# Substitutions in a minibinder against the ferric uptake regulation protein

The surface this binder covers is mostly helical, with neighboring loops and a few strand residues, and it mixes aromatic, aliphatic and charged side chains. It belongs to the bacterial ferric uptake regulation protein, which controls genes for iron uptake.

Target sequence: MRKWRMAKTKKDKTLKAFDKYCAEKDLRNTEPRRAVLEIIAHSKQPLTAYEVLEKLAEKTAKPKPPTAYRALEFLCEHGFVHRIESRNAYVLCDVDHRHTGSQFMICKSCGTVEEAHLCHLPADLRKQIDTAKFSTDFWNLEVHGLCRNCR

Starting 70-residue minibinder: GNSLYEIYKEFKELIEYYYENDGDDELIRKKYKIFFEDDDDDEELDEEDIKIVIRMMREFVEDYERRRNN

Co-folded model of the target and the binder:
Amino acid sequence: MRKWRMAKTKKDKTLKAFDKYCAEKDLRNTEPRRAVLEIIAHSKQPLTAYEVLEKLAEKTAKPKPPTAYRALEFLCEHGFVHRIESRNAYVLCDVDHRHTGSQFMICKSCGTVEEAHLCHLPADLRKQIDTAKFSTDFWNLEVHGLCRNCR
Amino acid sequence: GNSLYEIYKEFKELIEYYYENDGDDELIRKKYKIFFEDDDDDEELDEEDIKIVIRMMREFVEDYERRRNN
Repeated sequence: MRKWRMAKTKKDKTLKAFDKYCAEKDLRNTEPRRAVLEIIAHSKQPLTAYEVLEKLAEKTAKPKPPTAYRALEFLCEHGFVHRIESRNAYVLCDVDHRHTGSQFMICKSCGTVEEAHLCHLPADLRKQIDTAKFSTDFWNLEVHGLCRNCR
Repeated sequence: GNSLYEIYKEFKELIEYYYENDGDDELIRKKYKIFFEDDDDDEELDEEDIKIVIRMMREFVEDYERRRNN
């Protein structure tokens, strides 16, 4: 009960944050953008672009694939959704920790994705970046392994 | 109806042509020039936009075929 309520509250918070973000940034809050975000926010699993379109087709007789693809790109660009490259799938980002990057632990057996929240780059990596004189814009981390239920 | 199947047929034909003709994206650009009108963006597809669309079209086709073969 408590665990389910927290997850539902986080997803509702995401949609409200998106509405506020678009208003504050003078960005269009189009129906396709909001609909795609809602689909991803209510999913317990990462969704491929195919699965997003499939779920859109359940809500409308005539989904428009390029419009959905542009919505996914927009949501990724603005940090509401992340693409998991190893799965060609999209997951919701935690808006409360949407800062310089996103960190995910991905179970290779059951496919569950858990977000970790690192506020800063690990010190060892930051030192290497500084030594290389590399200017960092953002960073993401994927950790692949087995969750507690599959280990 | 069966809009996902119709989308699949269209994407498959366009993607196969693209790869068989050394990455000629002219047909894809012309075909989907109007798709983005519904989003009210006046931007033309630049090279990075078209690469993203092509990638997602390919992923859709592969995912559709995978589901049908299982």

All structures and binding effects here are computed and still need experimental confirmation. Each mutant is compared with its parent, the best design so far, and every substitution is in the binder.

## Val53Ile

True or false: Val53Ile would cost the binder some binding? False; predicted binding is about the same. This adds a methyl group in helix 3, but neither version can be placed reliably on the target. The starting design remains the parent.

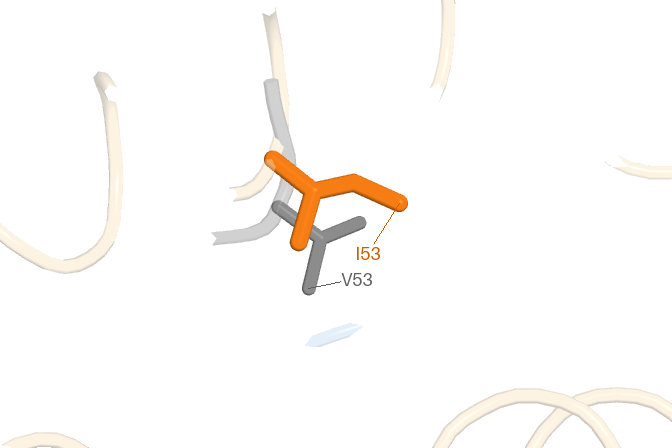
Val53Ile has its old side chain in gray and its new one in orange, with no target residue (blue in close-ups) near enough to draw. Throughout, dashed lines are the polar contacts of just the one model drawn; only those that persist from model to model count as bonds in the text.

## Phe11Val/Glu59Asn

What does Phe11Val/Glu59Asn do to target engagement? The prediction is little change. Helix 1 loses an aromatic ring and helix 3 a negative charge, but the binding geometry stays too uncertain to interpret. Neither substitution is kept.

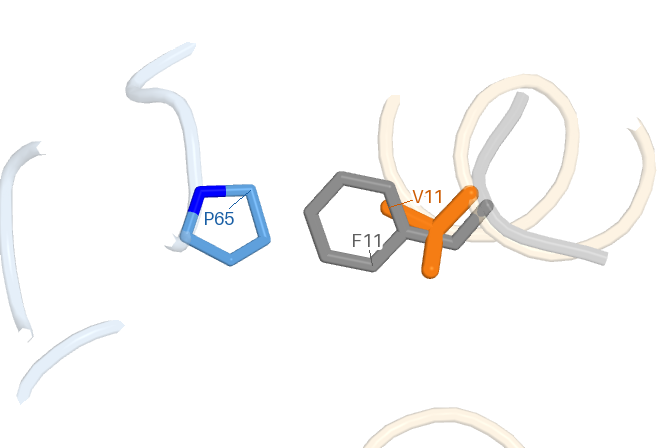
Phe11Val is shown near target Pro65, with the old binder laid onto the new pose.

## Asp63Glu

Can Asp63Glu be ordered without fear of losing binding? Yes, binding is expected to hold steady. The helix 3 side chain lengthens and keeps its charge, and the binder still lacks a well-defined placement. The parent stays.

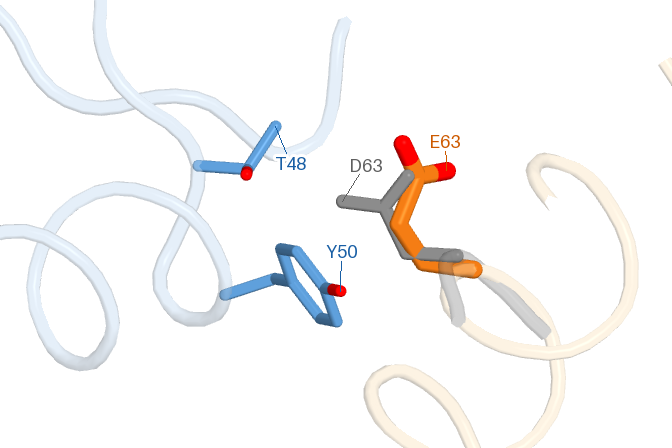
Asp63Glu is shown with target Thr48 and Tyr50.

## Arg55Gln/Glu59Arg/Tyr64Asn

Would Arg55Gln/Glu59Arg/Tyr64Asn be a gain or a loss? A predicted loss, so it is dropped. Helix 3 has one charge neutralized, another reversed and a ring removed. Neither complex is reliable enough for contacts to explain the result.

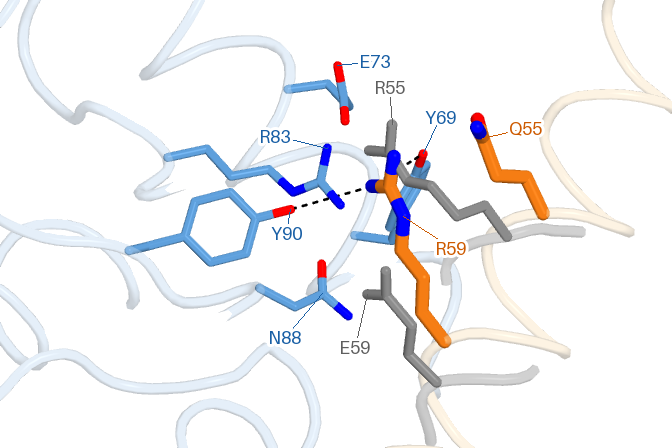
Glu59Arg and Arg55Gln appear with target Tyr69, Glu73, Arg83, Asn88 and Tyr90.

## Ser3Tyr

Is Ser3Tyr deleterious to binding? No; it is predicted to be advantageous, and this mutant becomes the parent. The previously uncertain complex now has a defined arrangement. In helix 1, binder Tyr3 rests against target Ala57, Lys62 and Pro63 and hydrogen bonds to the Pro63 backbone. Tyrosine plausibly anchors the helix by offering a broad ring and a hydroxyl that reaches farther than serine's.

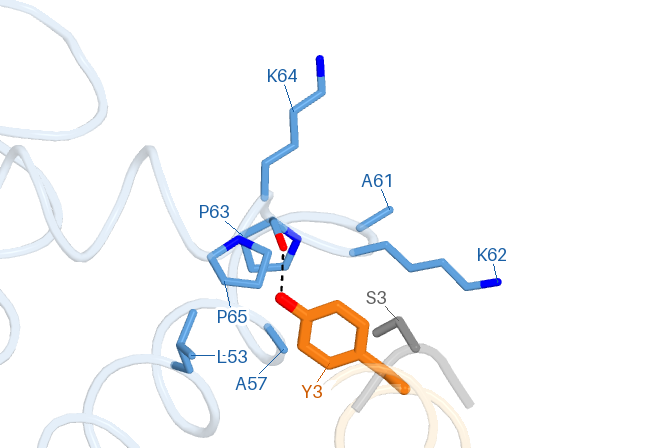
Ser3Tyr is shown among target residues including Ala57, Lys62 and Pro63.

## Glu59Phe

True or false: Glu59Phe would sacrifice some binding? True; the computed loss is large, and the parent stays. Binder Glu59 in helix 3 forms a salt bridge with target Arg83 and lies against target Asn88. Phenylalanine cannot pair with that positive charge, which may be why the mutant no longer docks convincingly.

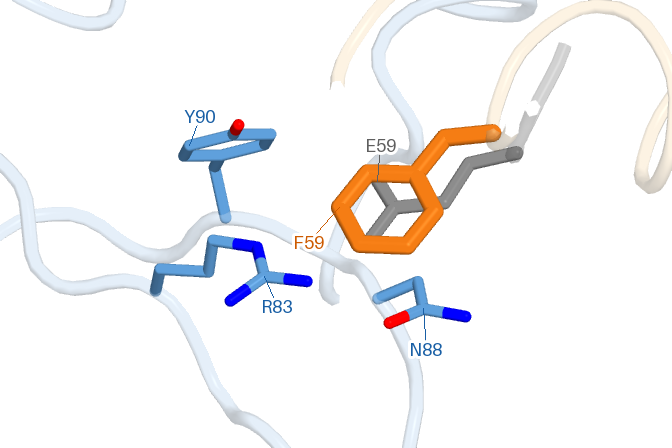
Glu59Phe is shown with target Arg83, Asn88 and Tyr90.

## Tyr3Phe/Ile52Leu/Arg55Tyr

How does engagement respond to Tyr3Phe/Ile52Leu/Arg55Tyr? It is predicted to be much weaker, and the mutant is discarded. Phenylalanine lacks the hydroxyl that binder Tyr3 can offer the target Pro63 backbone. In the parent's helix 3, Ile52 contacts target Glu73, and Arg55 lies against target Arg83 despite their like charges. The mutant has no dependable placement, and no single substitution can be blamed.

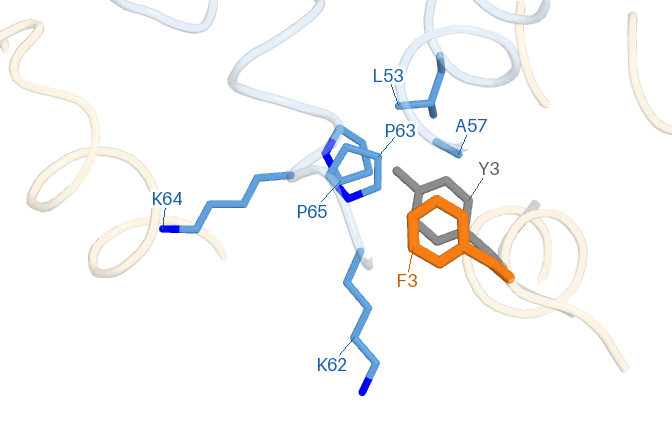
Tyr3Phe is shown among target residues including Ala57, Lys62 and Pro63.

## Ile7Val/Glu43Asp

Is it safe to order Ile7Val/Glu43Asp? Yes, modelled binding improves greatly, and both substitutions are carried forward. In helix 1, the smaller Val7 keeps isoleucine's contact with target Pro65. In the binder loop, Glu43 has a salt bridge and a backbone hydrogen bond to target Arg70, whereas Asp43 has no lasting partner.

Elsewhere, binder Met56 gains packing against target Leu72, Glu73 and Tyr90, while binder Arg67 loses its packing against target Glu51. The binder may settle into a better fit, though neither substitution can be credited alone.

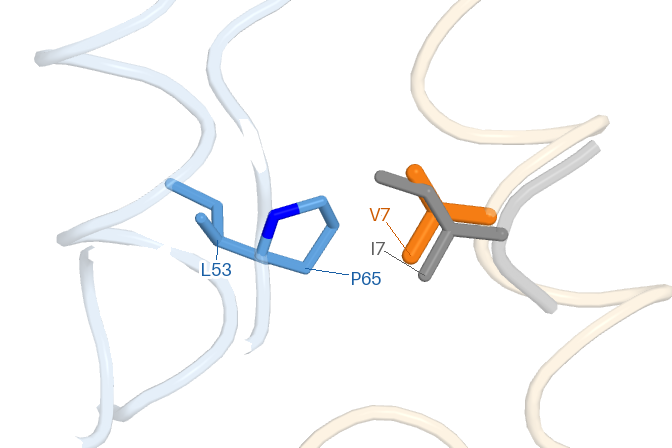
Ile7Val is shown with target Leu53 and Pro65.

## Asp42Gln/Glu59Thr/Phe60Ser

Does Asp42Gln/Glu59Thr/Phe60Ser bring a gain or a loss? A large predicted loss, so the parent stays. Binder loop position 42 trades its salt bridge with target Arg70 for glancing contacts. In helix 3, Thr59 still meets target Asn88 but lacks glutamate's salt bridge to Arg83 and hydrogen bond to Tyr90. Binder Ser60 keeps contact with target Tyr50 and hydrogen bonds to Tyr69, but loses phenylalanine's contact with Leu53.

Other contacts shift too, including the loss of binder Leu4 from target Tyr50. The new interactions apparently cannot replace the lost charge pairing and hydrophobic bulk.

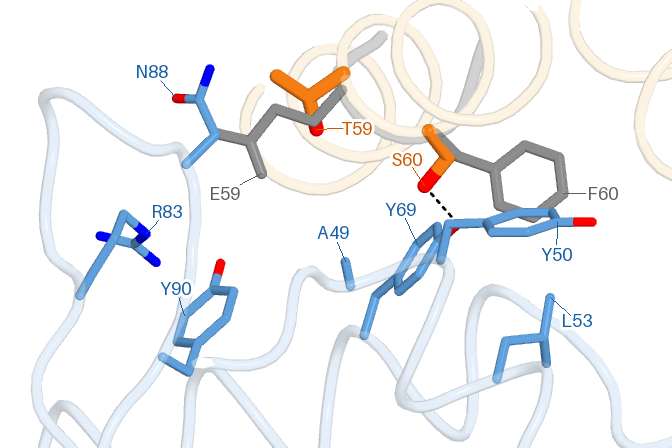
Phe60Ser and Glu59Thr appear with target residues including Tyr50, Leu53, Tyr69 and Arg83.

## Leu45Pro

Is Leu45Pro harmful to binding? Yes, it is predicted to be deleterious, and the parent stays. Leu45 in the binder loop leans on target Arg70, while proline makes no persistent contact. Binder Asp38 and Asp41 gain salt bridges to target Lys64 and Arg70, respectively, but binder Met56 loses target Leu72, Glu73 and Tyr90. That lost packing may outweigh the new charge pairs.

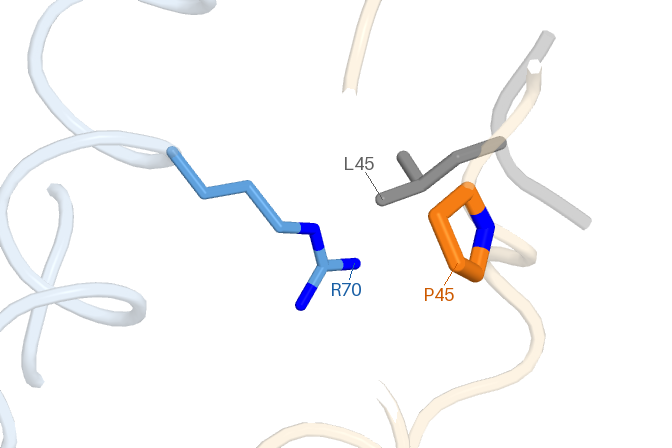
Leu45Pro is shown with target Arg70.

## Phe11His/Phe36Tyr/Leu45Pro

True or false: Phe11His/Phe36Tyr/Leu45Pro would cost some binding? False; predicted binding improves, and all three enter the parent. His11 in helix 1 preserves phenylalanine's packing against target Pro65 and Tyr69 and adds a hydrogen bond to Tyr69. In helix 2, Tyr36 keeps target Arg70 but loses Pro66, and binder Pro45 again gives up target Arg70. Binder Arg67 regains target Glu51, while binder Met56 loses target Glu73 and binder Glu59 loses its hydrogen bond to target Tyr90.

The histidine hydrogen bond is a plausible contributor, but no mutant isolates it. Leu45Pro, unfavorable alone, is evidently tolerated in this company.

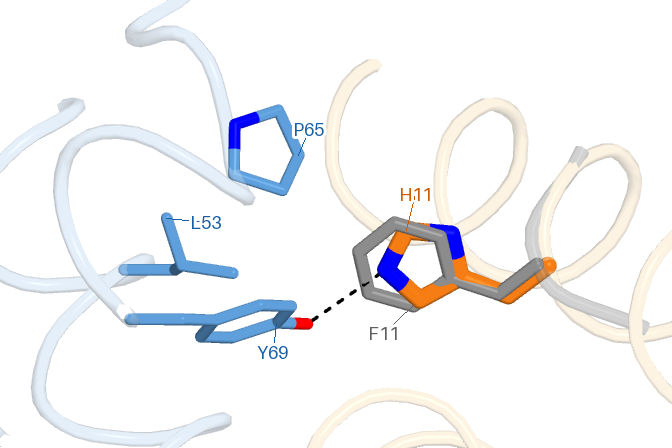
Phe11His is shown with target Leu53, Pro65 and Tyr69.

## Ile52Val

What follows for engagement from Ile52Val? Essentially no change is predicted, and it is not kept. Both side chains reach target Glu73 from helix 3, suggesting that the extra methyl group is dispensable. A new salt bridge from binder Asp39 to target Arg70 brings no evident benefit.

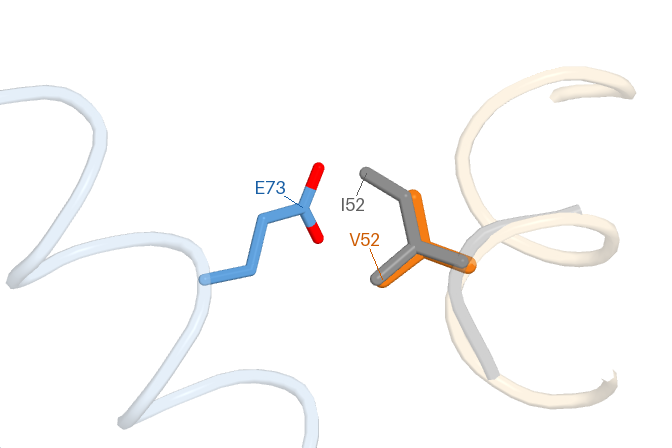
Ile52Val is shown with target Glu73.

## Asp39Ser/Asp42Glu

Can Asp39Ser/Asp42Glu be ordered without risking binding? Yes, binding is expected to stay level. In the binder loop, Asp39 touches and hydrogen bonds to target Thr67, whereas Ser39 only grazes target Arg28. Binder position 42 loses its faint contact with that arginine. These interactions seem to contribute little, and the parent stays.

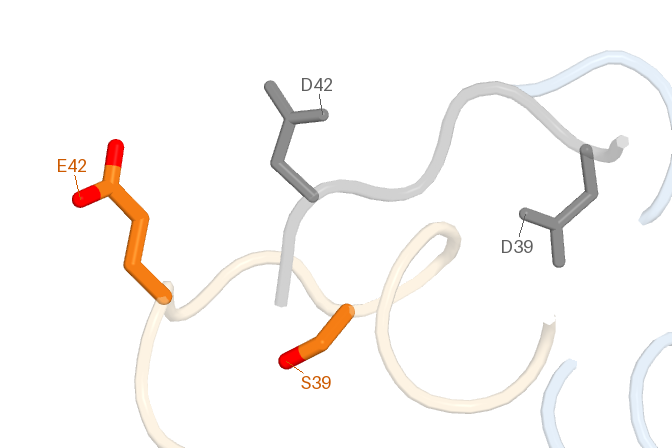
Asp39Ser and Asp42Glu are shown with the old binder laid onto the new pose and no target residue near enough to draw.

## Asp39Ser/Asp42Glu/Glu47Asp

Would Asp39Ser/Asp42Glu/Glu47Asp be a gain or a loss? Neither, by prediction, so none is kept. Position 47 in helix 3 has no stable target contact with either acid, and binder Ser39 again loses target Thr67. Binder Glu42 now forms a salt bridge with target Arg28, and binder Tyr32 hydrogen bonds to target Arg70. Such polar contacts may be worth little where water competes for them.

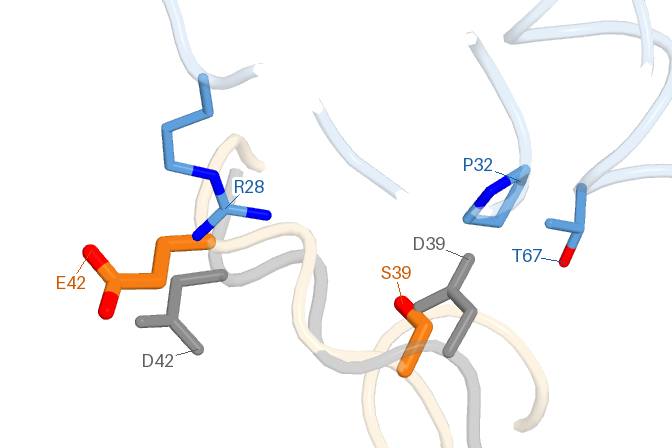
Asp39Ser and Asp42Glu appear with target Arg28, Pro32 and Thr67.

## Asp42Glu

Is Asp42Glu deleterious on its own? No, it is computed to be neutral, and the parent stays. Aspartate only brushes target Arg28, and the longer glutamate merely skims Arg28, Thr67 and Arg70. Binder Tyr32 gains a hydrogen bond to target Arg70 and binder Asp43 a salt bridge to target Arg28, again suggesting that polar contacts here rearrange with little consequence.

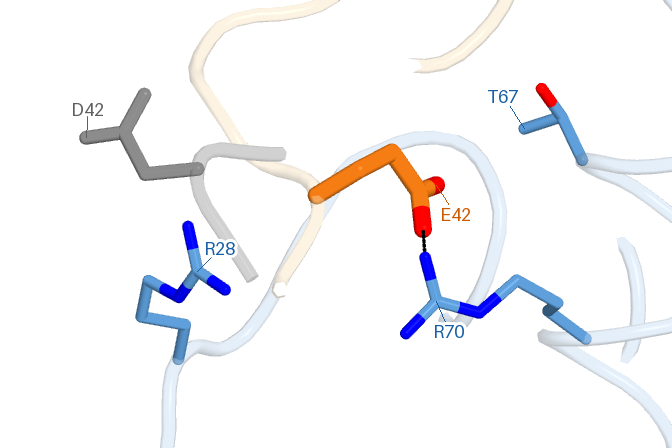
Asp42Glu is shown with target Arg28, Thr67 and Arg70.

## Asp38Met/Glu59Gly/Tyr64Arg

True or false: Asp38Met/Glu59Gly/Tyr64Arg would forfeit some binding? True; predicted binding falls sharply, and the mutant is dropped. In the parent, loop Asp38 pairs with target Lys64, while helix 3 sets Glu59 against target Arg83 and Tyr64 against target Tyr50. The mutant removes both acids and the ring and cannot be placed reliably. Glycine may also loosen the helix, but these effects cannot be separated.

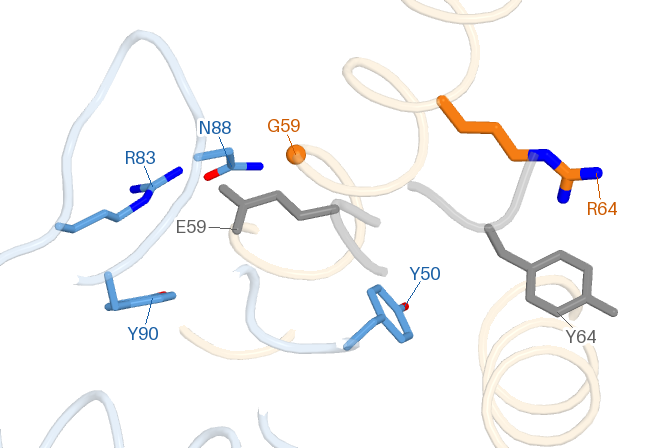
Glu59Gly and Tyr64Arg appear with target Tyr50, Arg83, Asn88 and Tyr90.

## Met57Ile

What is the consequence of Met57Ile for engagement? It is predicted to be far weaker, so methionine stays. Both residues contact target Tyr69 from helix 3. Binder Val7 gains target Leu53, while binder Met56 loses target Leu72. Branched isoleucine may disturb neighboring packing, but these modest shifts do not fully explain so large a loss.

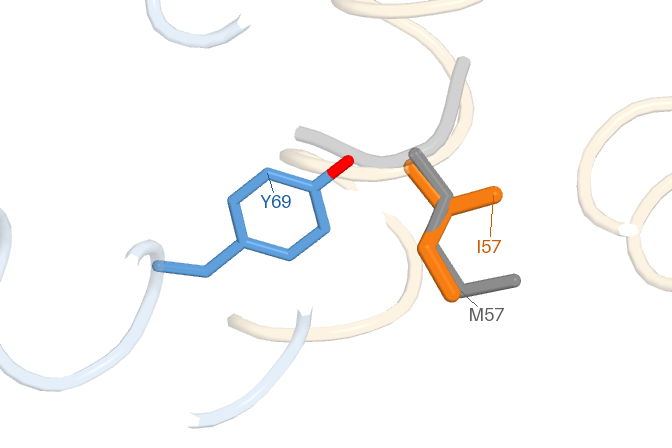
Met57Ile is shown with target Tyr69.

## What the target wants from a binder

The best design carries Ser3Tyr/Ile7Val/Phe11His/Phe36Tyr/Glu43Asp/Leu45Pro. Its interface is confidently modelled, and its predicted binding is far better than that of the starting design.

Final sequence: GNYLYEVYKEHKELIEYYYENDGDDELIRKKYKIFYEDDDDDDEPDEEDIKIVIRMMREFVEDYERRRNN

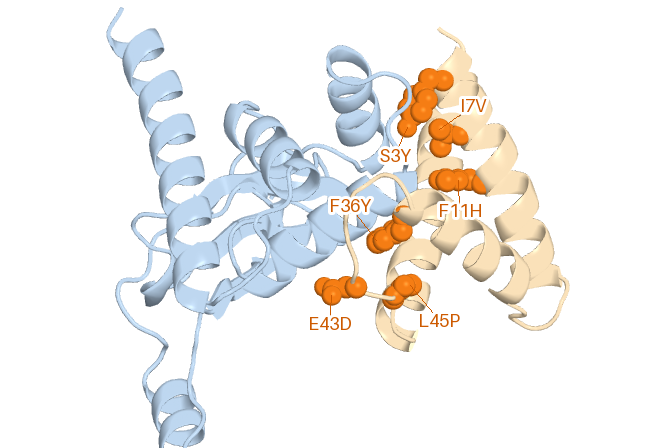
The final complex shows the target in pale blue, the binder in pale orange and the side chains that differ from the start as orange spheres.

In binder helix 1, the predictions favor tyrosine at position 3, reaching the target Pro63 backbone, the only gain traced to a single substitution. A small aliphatic residue at 7 against target Pro65 and a hydrogen-bonding ring at 11 beside target Tyr69 are favored as parts of combinations.

In helix 3, they favor glutamate at 59 opposite target Arg83, methionines at 56 and 57 around target Tyr69, and aromatic rings at 60 and 64 against target Tyr50. Binder position 52 accepts isoleucine or valine. Helix 2 aromatics cover target Lys64, Pro66 and Arg70, and the acidic binder loop complements that basic patch while tolerating the changes tried at 39 and 42.

The predictions argue against isoleucine at 57 and against replacing Glu59: once the interface is defined, every mutant lacking that glutamate fares far worse. They also caution against trading hydrophobic packing for extra loop salt bridges.